# Side-chain choices in a minibinder for a DUF2513 protein

The target is a DUF2513 domain-containing protein from Sphingobacterium.

Target sequence: MKLDIELCRLILQKIEKEGGVNGLTWMPKIEGYPDDFVMYQQKKLMEAGYLQVKAFSGGRSRVDISFSGHGFLKQMLDDTIWGKTKEIAKKGGMSLTFETVKAIIPVAINSIINQMNNL

Starting binder sequence: SELEEEKRIVEIYAQMARNFNFFSSLGQLVENLRTSERELEELEGEEGPEARRRKRQLEFEKGFLIEEYQRKAAAQ

Modelled complex:
Amino acid sequence: MKLDIELCRLILQKIEKEGGVNGLTWMPKIEGYPDDFVMYQQKKLMEAGYLQVKAFSGGRSRVDISFSGHGFLKQMLDDTIWGKTKEIAKKGGMSLTFETVKAIIPVAINSIINQMNNL
Amino acid sequence: SELEEEKRIVEIYAQMARNFNFFSSLGQLVENLRTSERELEELEGEEGPEARRRKRQLEFEKGFLIEEYQRKAAAQ
Repeated sequence: MKLDIELCRLILQKIEKEGGVNGLTWMPKIEGYPDDFVMYQQKKLMEAGYLQVKAFSGGRSRVDISFSGHGFLKQMLDDTIWGKTKEIAKKGGMSLTFETVKAIIPVAINSIINQMNNL
Repeated sequence: SELEEEKRIVEIYAQMARNFNFFSSLGQLVENLRTSERELEELEGEEGPEARRRKRQLEFEKGFLIEEYQRKAAAQ
């Protein structure tokens, strides 16, 4: 199975909306994606440090978005930034990974700012 | 293919739970097990695809928690 950054965005959005999830008993249903593929992306988000384990009152183990995960998600939730990021990656022949997306986002932001200033 | 998908889901859950310390103590394993049992009781009599999916998830969690409890207890 391969890393899918678009699906990672959807997973983070769903965890944020739900205020954290139980890592074993929460199997996110994302339309158009198999459950095992979704769970693989969740594991990759854990490995990247964007999701973290957090215990709550009553001893249930939960998974929630880490501080760095929120930073990543905030940039990715902006449709203009995300659209420009994908455009730059495609033109550059780059695969979308956590590393390449992080490197491209500042370039995408600068490109958008320059376009807005050309009024 | 559905059976193969369930096998991959089980393996991914086990890898995450162990690699990221979802359960750091026997006490946490017991509390999660009790919570899963309570949720299954609340779903008793519920029908439909979402209820069946949730019941399956909880039954899987219970099985994993019992095995993990036995493994940790034997190591002490």

All structures and binding effects described here are computed predictions, with no experimental measurement behind them.

## Helices 3 and 1 against the target's Met27 and Met39

The first mutant pairs R53S with R54K in binder helix 3, and the result is a large predicted loss relative to the start. Binder Arg53 forms a salt bridge with the target's Asp35 and hydrogen-bonds to the backbone of its Met27 and Pro28, while binder Arg54 only grazes the target. Serine lacks arginine's reach and charge, a plausible cause, but the mutant has no reliable modelled placement and the two mutations cannot be separated. The starting design remains the current lead.

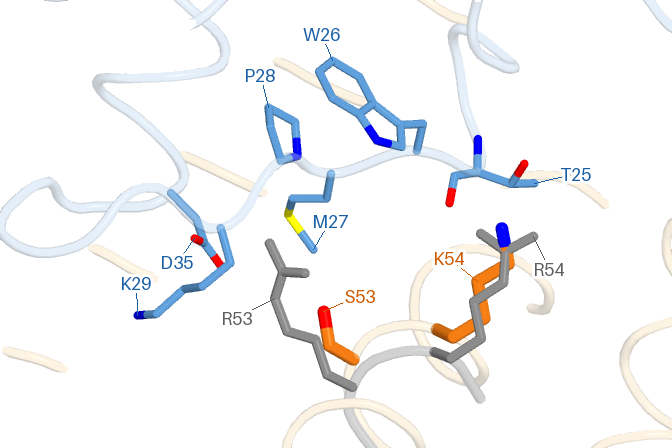
R53S and R54K overlaid on the earlier pose near target Trp26, Met27 and Asp35, with old side chains gray, new ones orange and target residues blue. Each close-up shows one of several predicted models, with close polar atoms joined by dashes; the text counts only contacts that most of the models share.

Y13F with M16D, in helix 1, is computed to be strongly unfavorable. In the current lead, Tyr13 rests against target Leu24 and Met39, and Met16 against target Gln42 and Lys43. Where the mutant would sit is uncertain. Burying aspartate's charge may be costly even beside a lysine, though the missing tyrosine hydroxyl could also matter.

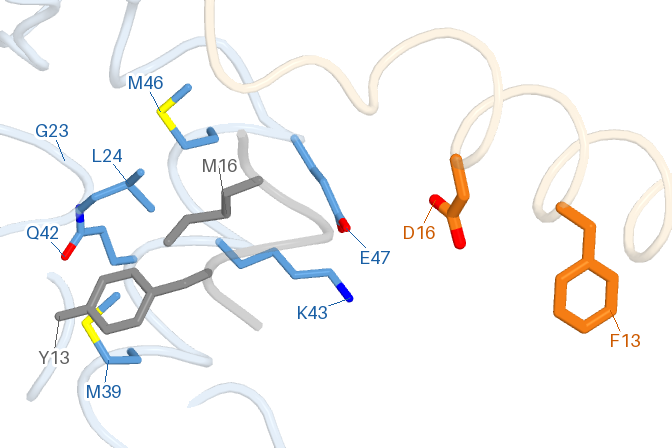
Y13F and M16D superimposed on the earlier pose, beside target Leu24, Met39, Gln42 and Lys43.

Q57M, in helix 3, gives a predicted gain and becomes the current lead. Binder Gln57 lies against target Met27, whereas the methionine only brushes target Leu24 and Thr25. Removing a polar amide from beside nonpolar side chains may help, but the contacts alone do not explain the gain.

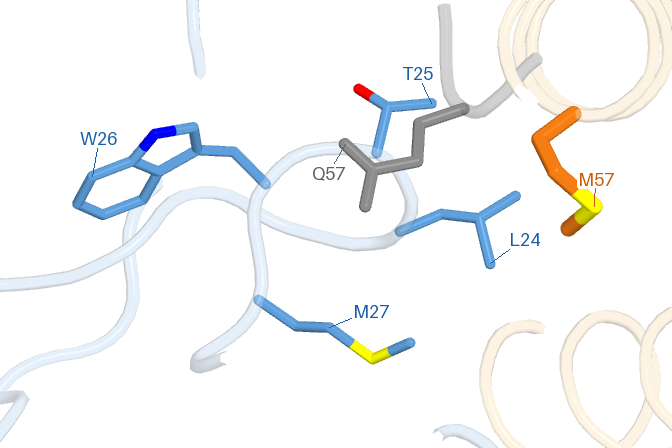
Q57M beside the target stretch from Leu24 to Met27.

## Helix 1 and its neighbors, from target Asp35 to Lys43

A large predicted loss follows from combining E5H in helix 1, N21W in the loop after it and R53Y in helix 3. Binder Glu5 hydrogen-bonds to the backbone of target Asp35, despite the like charges of that residue and target Asp36. Histidine could ease the repulsion, but R53Y also gives up the salt bridge to Asp35, and N21W adds considerable bulk. With no dependable model of the complex, the blame cannot be assigned.

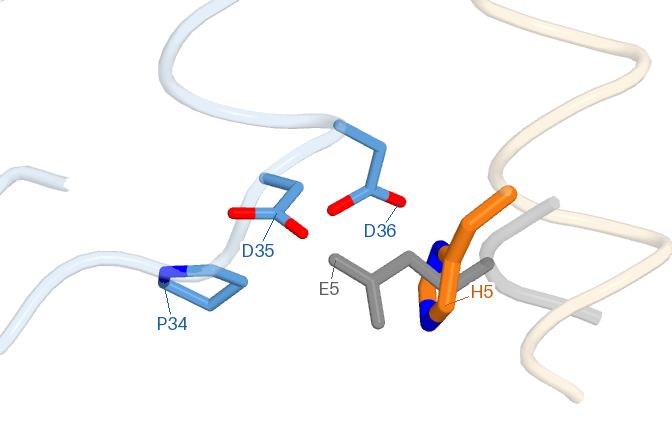
E5H next to target Pro34, Asp35 and Asp36.

N21G on its own is computed to be highly unfavorable. Binder Asn21 makes only glancing contact with target Val53, and the mutant has no well-defined position on the target, so contacts offer little explanation. Both substitutions tried here appear in losing mutants, which suggests that asparagine may help shape the binder's loop.

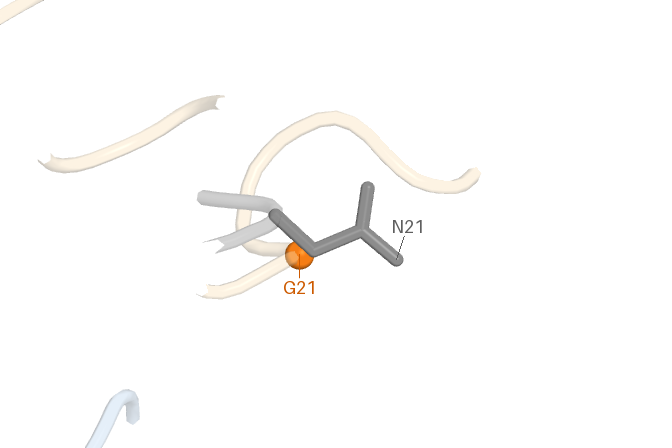
N21G laid onto the earlier pose, with no target residue near enough to show.

For Q15E, in helix 1, the prediction is a large loss. Binder Gln15 hydrogen-bonds to target Lys43. Glutamate could in principle turn that bond into a salt bridge, yet the mutant cannot be placed with confidence, and the old contact does not reveal why. The current lead still carries only Q57M.

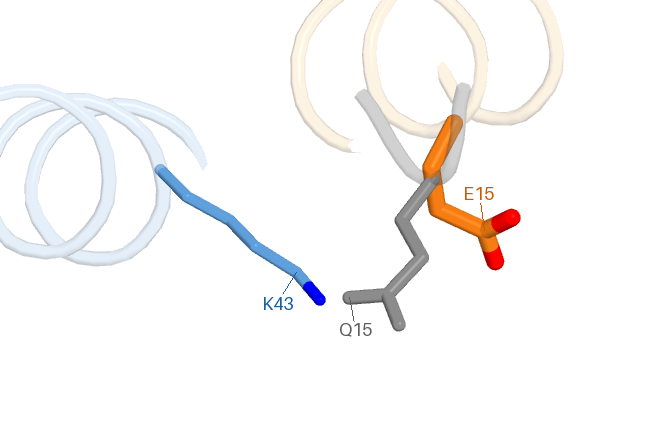
Q15E beside target Lys43.

When Q15E is joined by I9V in helix 1 and N32A in helix 2, the combination is computed to be favorable. Binder Glu15 now forms the salt bridge with target Lys43. The smaller Val9 keeps isoleucine's contacts with target Met27, Asp35 and Asp36 but gives up Met39. At binder position 32, asparagine's contacts with target Arg60 and Ser61 give way to alanine's packing against Gly59 and a backbone-to-backbone hydrogen bond with Gly58.

Since Q15E alone is a loss, its effect may depend on its companions; perhaps the smaller side chains let the helices settle differently. All three mutations enter the current lead.

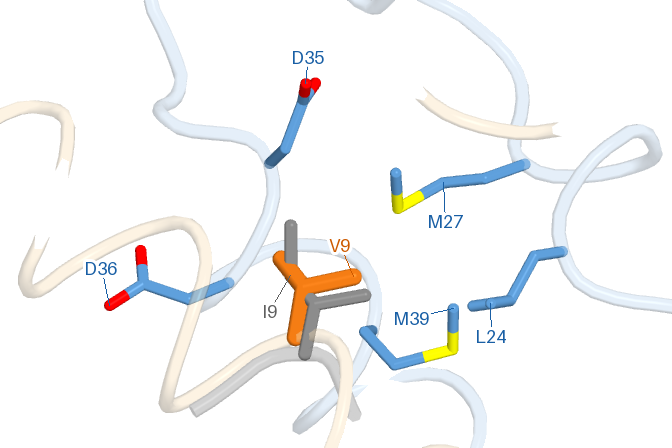
I9V among target Met27, Asp35, Asp36 and Met39.

## Around the target's Asp36 and Arg60

R8Y in helix 1, together with E61I in helix 3, produces a large predicted loss. Each removes a salt bridge: binder Arg8 pairs with target Asp36, and binder Glu61 with target Arg60. Neutral replacements cannot restore either pairing, although the mutant yields no trustworthy pose and does not show whether both bridges matter.

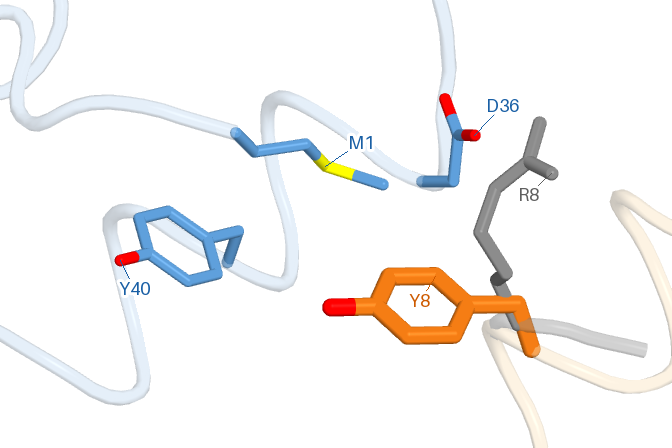
R8Y near target Met1, Asp36 and Tyr40.

The pair V9K and E39Y is computed to be very unfavorable. Binder Val9 sits against target Met27, Asp35 and Asp36, while Glu39, in binder helix 2, forms a salt bridge with target Arg60. Lysine might seem suited to the aspartates, but a long charged chain may fit poorly in a packed site, and tyrosine forfeits the bridge. The mutant's placement is too uncertain to distinguish these explanations.

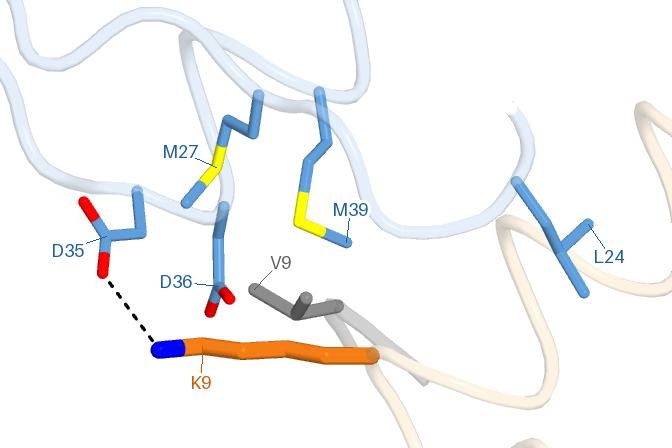
V9K with target Met27, Asp35, Asp36 and Met39.

F22M in the loop and E61F in helix 3 together bring a predicted gain, and both join the current lead. Binder Met22 retains the backbone hydrogen bond and packing with target Ser61, but sheds phenylalanine's contacts with target Met46, Val53 and Val63. Binder position 61 trades its salt bridge and its contact with target Leu24 for packing against target Trp26 and Arg60.

An aromatic ring suits both tryptophan and the flat, charged end of arginine, which may repay the lost bridge. Elsewhere, binder Ile12 gains target Met1 and Asp36, and binder Phe23 gains target Phe56, so the benefit may be spread across the interface.

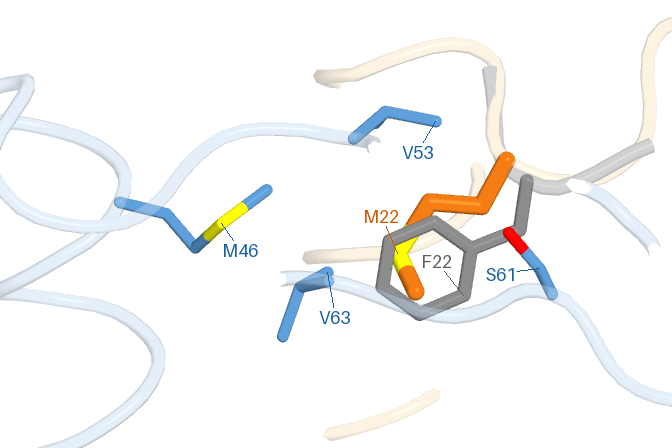
F22M near target Met46, Val53, Ser61 and Val63.

The single mutation F61I is a large predicted loss. Isoleucine touches target Met27 in place of Trp26 and Arg60, the binder shifts, and its Met22 loses the backbone hydrogen bond to target Ser61. This comparison isolates position 61 and suggests that being hydrophobic is not enough: a short, branched side chain does not stand in for the ring.

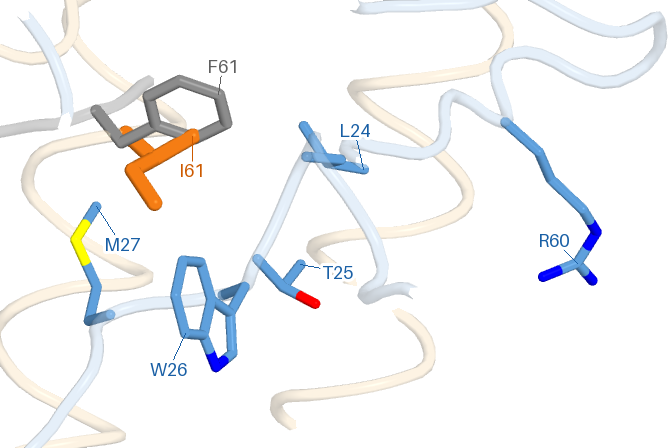
F61I beside target Trp26, Met27 and Arg60.

## Helix 2, its neighbors and the target's Gly58–Gly59 loop

Reversing a charge in helix 2 with E31R is computed to be strongly unfavorable. Binder Glu31 lies against target Phe56 and Gly59 and hydrogen-bonds to the Gly59 backbone. Arginine merely skims the target's Gly58 and Gly59, and binder Ile12 loses target Met1. Glycine loops expose backbone amides that a carboxylate can accept hydrogen bonds from, which may be why glutamate fits better.

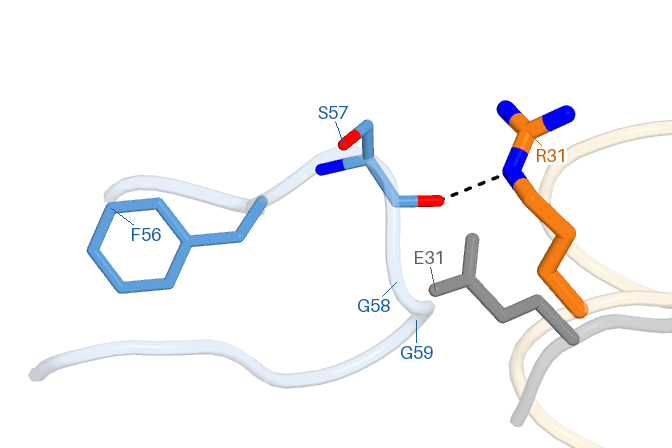
E31R facing target Phe56, Ser57, Gly58 and Gly59.

R8K, Q28Y and R53H, one in each helix, add up to a large predicted loss. Binder Lys8 still touches target Asp36 but forms no salt bridge, and binder His53 hardly reaches target Asp35. Tyr28 leaves glutamine's partner, target Phe56, for Ala55, Gly59 and a hydrogen bond to the Arg60 backbone, while binder Met22 loses its hold on target Ser61. The new contacts apparently fail to make up for the old, though no single mutation can be blamed.

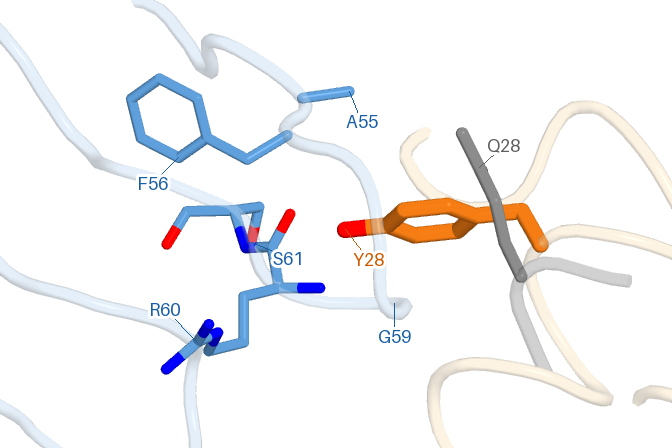
Q28Y near target Ala55, Phe56, Gly59 and Arg60.

A large loss is also predicted for M16E in helix 1 with A32D and T35A in helix 2. In the current lead, Met16 contacts target Lys43 and Met46, Ala32 makes a backbone hydrogen bond to target Arg60, and Thr35 rests on target Gly59 and Arg60. No reliable arrangement emerges for the mutant. The cost may come from stripping water off the new carboxylates, from losing threonine's packing, or both.

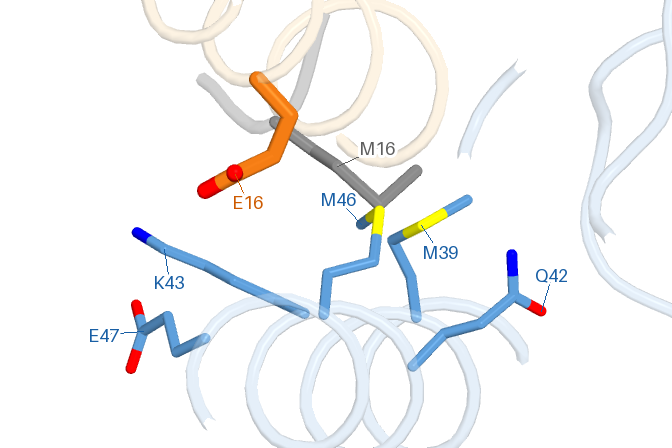
M16E among target Met39, Gln42, Lys43 and Met46.

## The face of helix 1 and the target's aromatic residues

R8E with F64L is computed to be highly unfavorable. Binder Arg8 touches target Met1 and pairs with target Asp36, whereas Phe64, in binder helix 3, has no consistent target contact. Repulsion between the new glutamate and Asp36 is the simplest inference. However, the mutant's pose is unresolved, and F64L could disturb the binder's own packing.

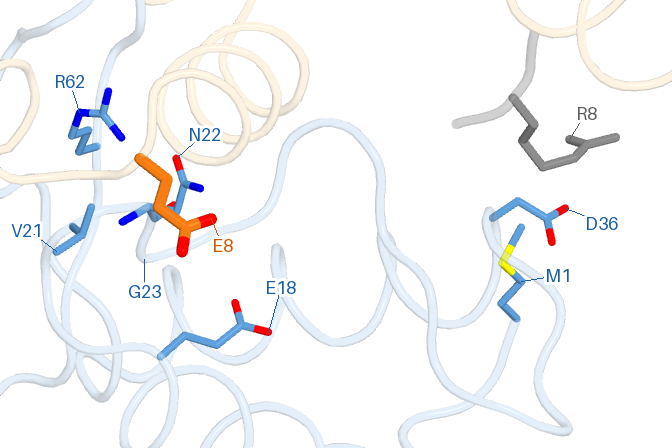
R8E overlaid on the earlier pose, with target residues including Met1, Asp36 and Arg62.

V9L, a small chemical step in helix 1, gives a large predicted loss. Binder Val9 nestles against target Asp35 and Asp36, while the leucine mutant finds no convincing placement. Valine and the original isoleucine both branch next to the backbone. Leucine branches one carbon farther out, a shape that may suit this spot less well.

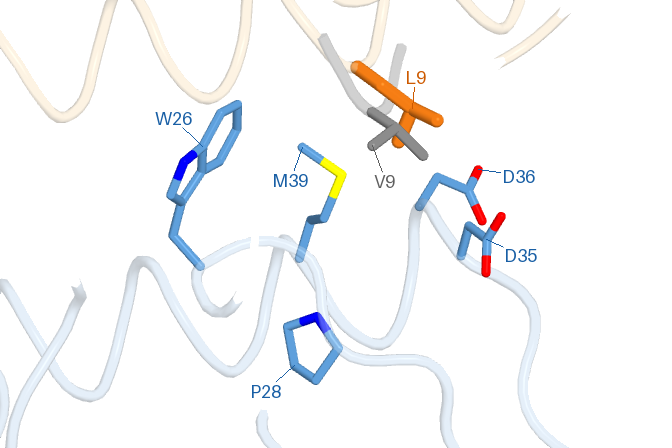
V9L near target Trp26, Pro28, Asp35, Asp36 and Met39.

Combining M16S, Q28F and F61M across the three helices is computed to be very unfavorable. Binder Ser16 loses target Met46 and scarcely reaches Lys43, while binder Met61 gives up target Trp26 and Arg60 for a faint touch on Leu24. Phe28 contacts target Ala55 and Gly59 instead of Phe56. The binder shifts, and its Met22 separates from target Ser61. Thinner packing at positions 16 and 61 is a plausible cause, though Q28F may contribute.

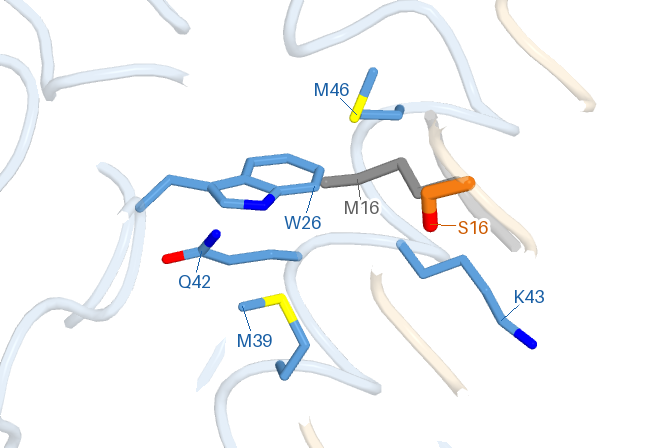
M16S beside target Met39, Gln42, Lys43 and Met46.

With V9Y, the predicted loss is large. The binder's tyrosine keeps valine's contacts with target Asp35 and Asp36, adds Met27, Pro28 and Met39, and hydrogen-bonds to the target's Trp26 backbone. These contacts do not explain the result, and they show that touching more of the target need not improve a design. Taken with the lysine and leucine mutants, the outcome suggests a preference for a compact side chain here.

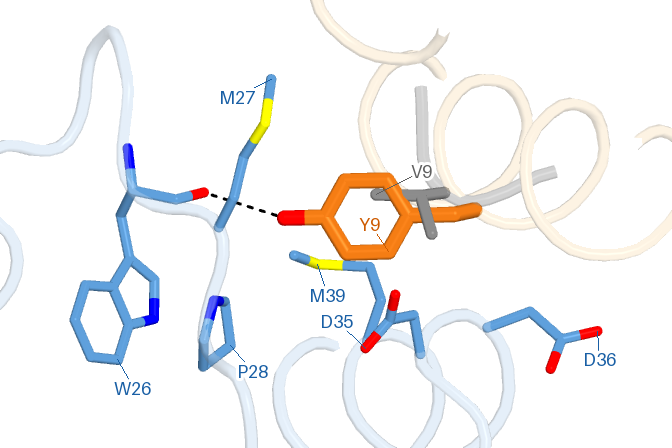
V9Y among target Trp26, Met27, Pro28, Asp35, Asp36 and Met39.

E15Y, F23I and F61M, in helix 1, the loop and helix 3 respectively, amount to a large predicted loss. They remove binder Glu15's salt bridge to target Lys43, the Phe23 ring that lies on target Phe56 and Ser61, and the Phe61 ring against target Trp26 and Arg60. Any of these could matter, and the mutant cannot be positioned reliably. The current lead is unchanged.

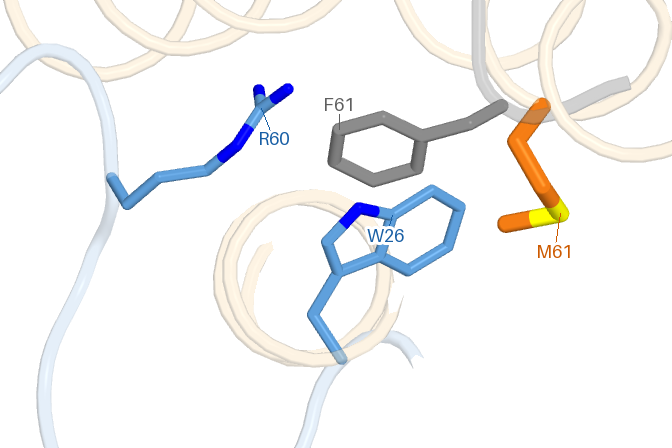
F61M superimposed on the earlier pose beside target Trp26 and Arg60.

## The interface as a whole

The best design in the series carries I9V, Q15E, F22M, N32A, Q57M and E61F. It shows a large predicted gain over the start, and its interface is modelled with confidence.

Final binder sequence: SELEEEKRVVEIYAEMARNFNMFSSLGQLVEALRTSERELEELEGEEGPEARRRKRMLEFFKGFLIEEYQRKAAAQ

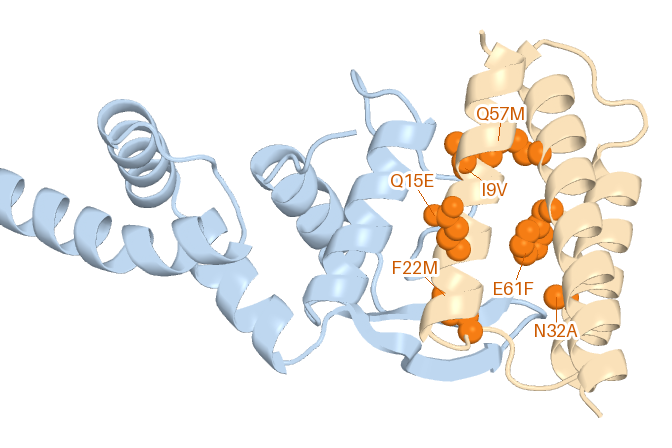
The final complex, with the target pale blue, the binder pale orange and side chains that differ from the start as orange spheres.

Along binder helix 1, the predictions favor a largely nonpolar stripe: compact Val9, then Ile12, Tyr13, Met16 and Phe20, covering the target helix from Asp35 to Glu47. Complementary charges surround it, with binder Arg8 meeting target Asp36 and binder Arg53 reaching target Asp35 from helix 3. Binder Glu15 pairs with target Lys43, although its introduction is favorable only alongside I9V and N32A.

Near the target's glycine loop, the favored design uses backbone hydrogen bonds from binder Met22 and Ala32 to target Ser61 and Arg60. It places Glu31 at the backbone of target Gly59 and Glu39 opposite target Arg60. Aromatic rings complete the fit, with binder Phe23 on target Phe56 and binder Phe61 on target Trp26 and Arg60, while binder Met57 lies against target Met27.

Single mutations give the firmest support to binder Val9, Asn21, Glu31, Met57 and Phe61; the other preferences rest on combined mutations or modelled contacts. The predictions argue against leucine or tyrosine at position 9, glycine at 21, arginine at 31 and isoleucine at 61. More tentatively, they disfavor acidic or small polar residues at 16 and the removal of the arginines that face the target's aspartates.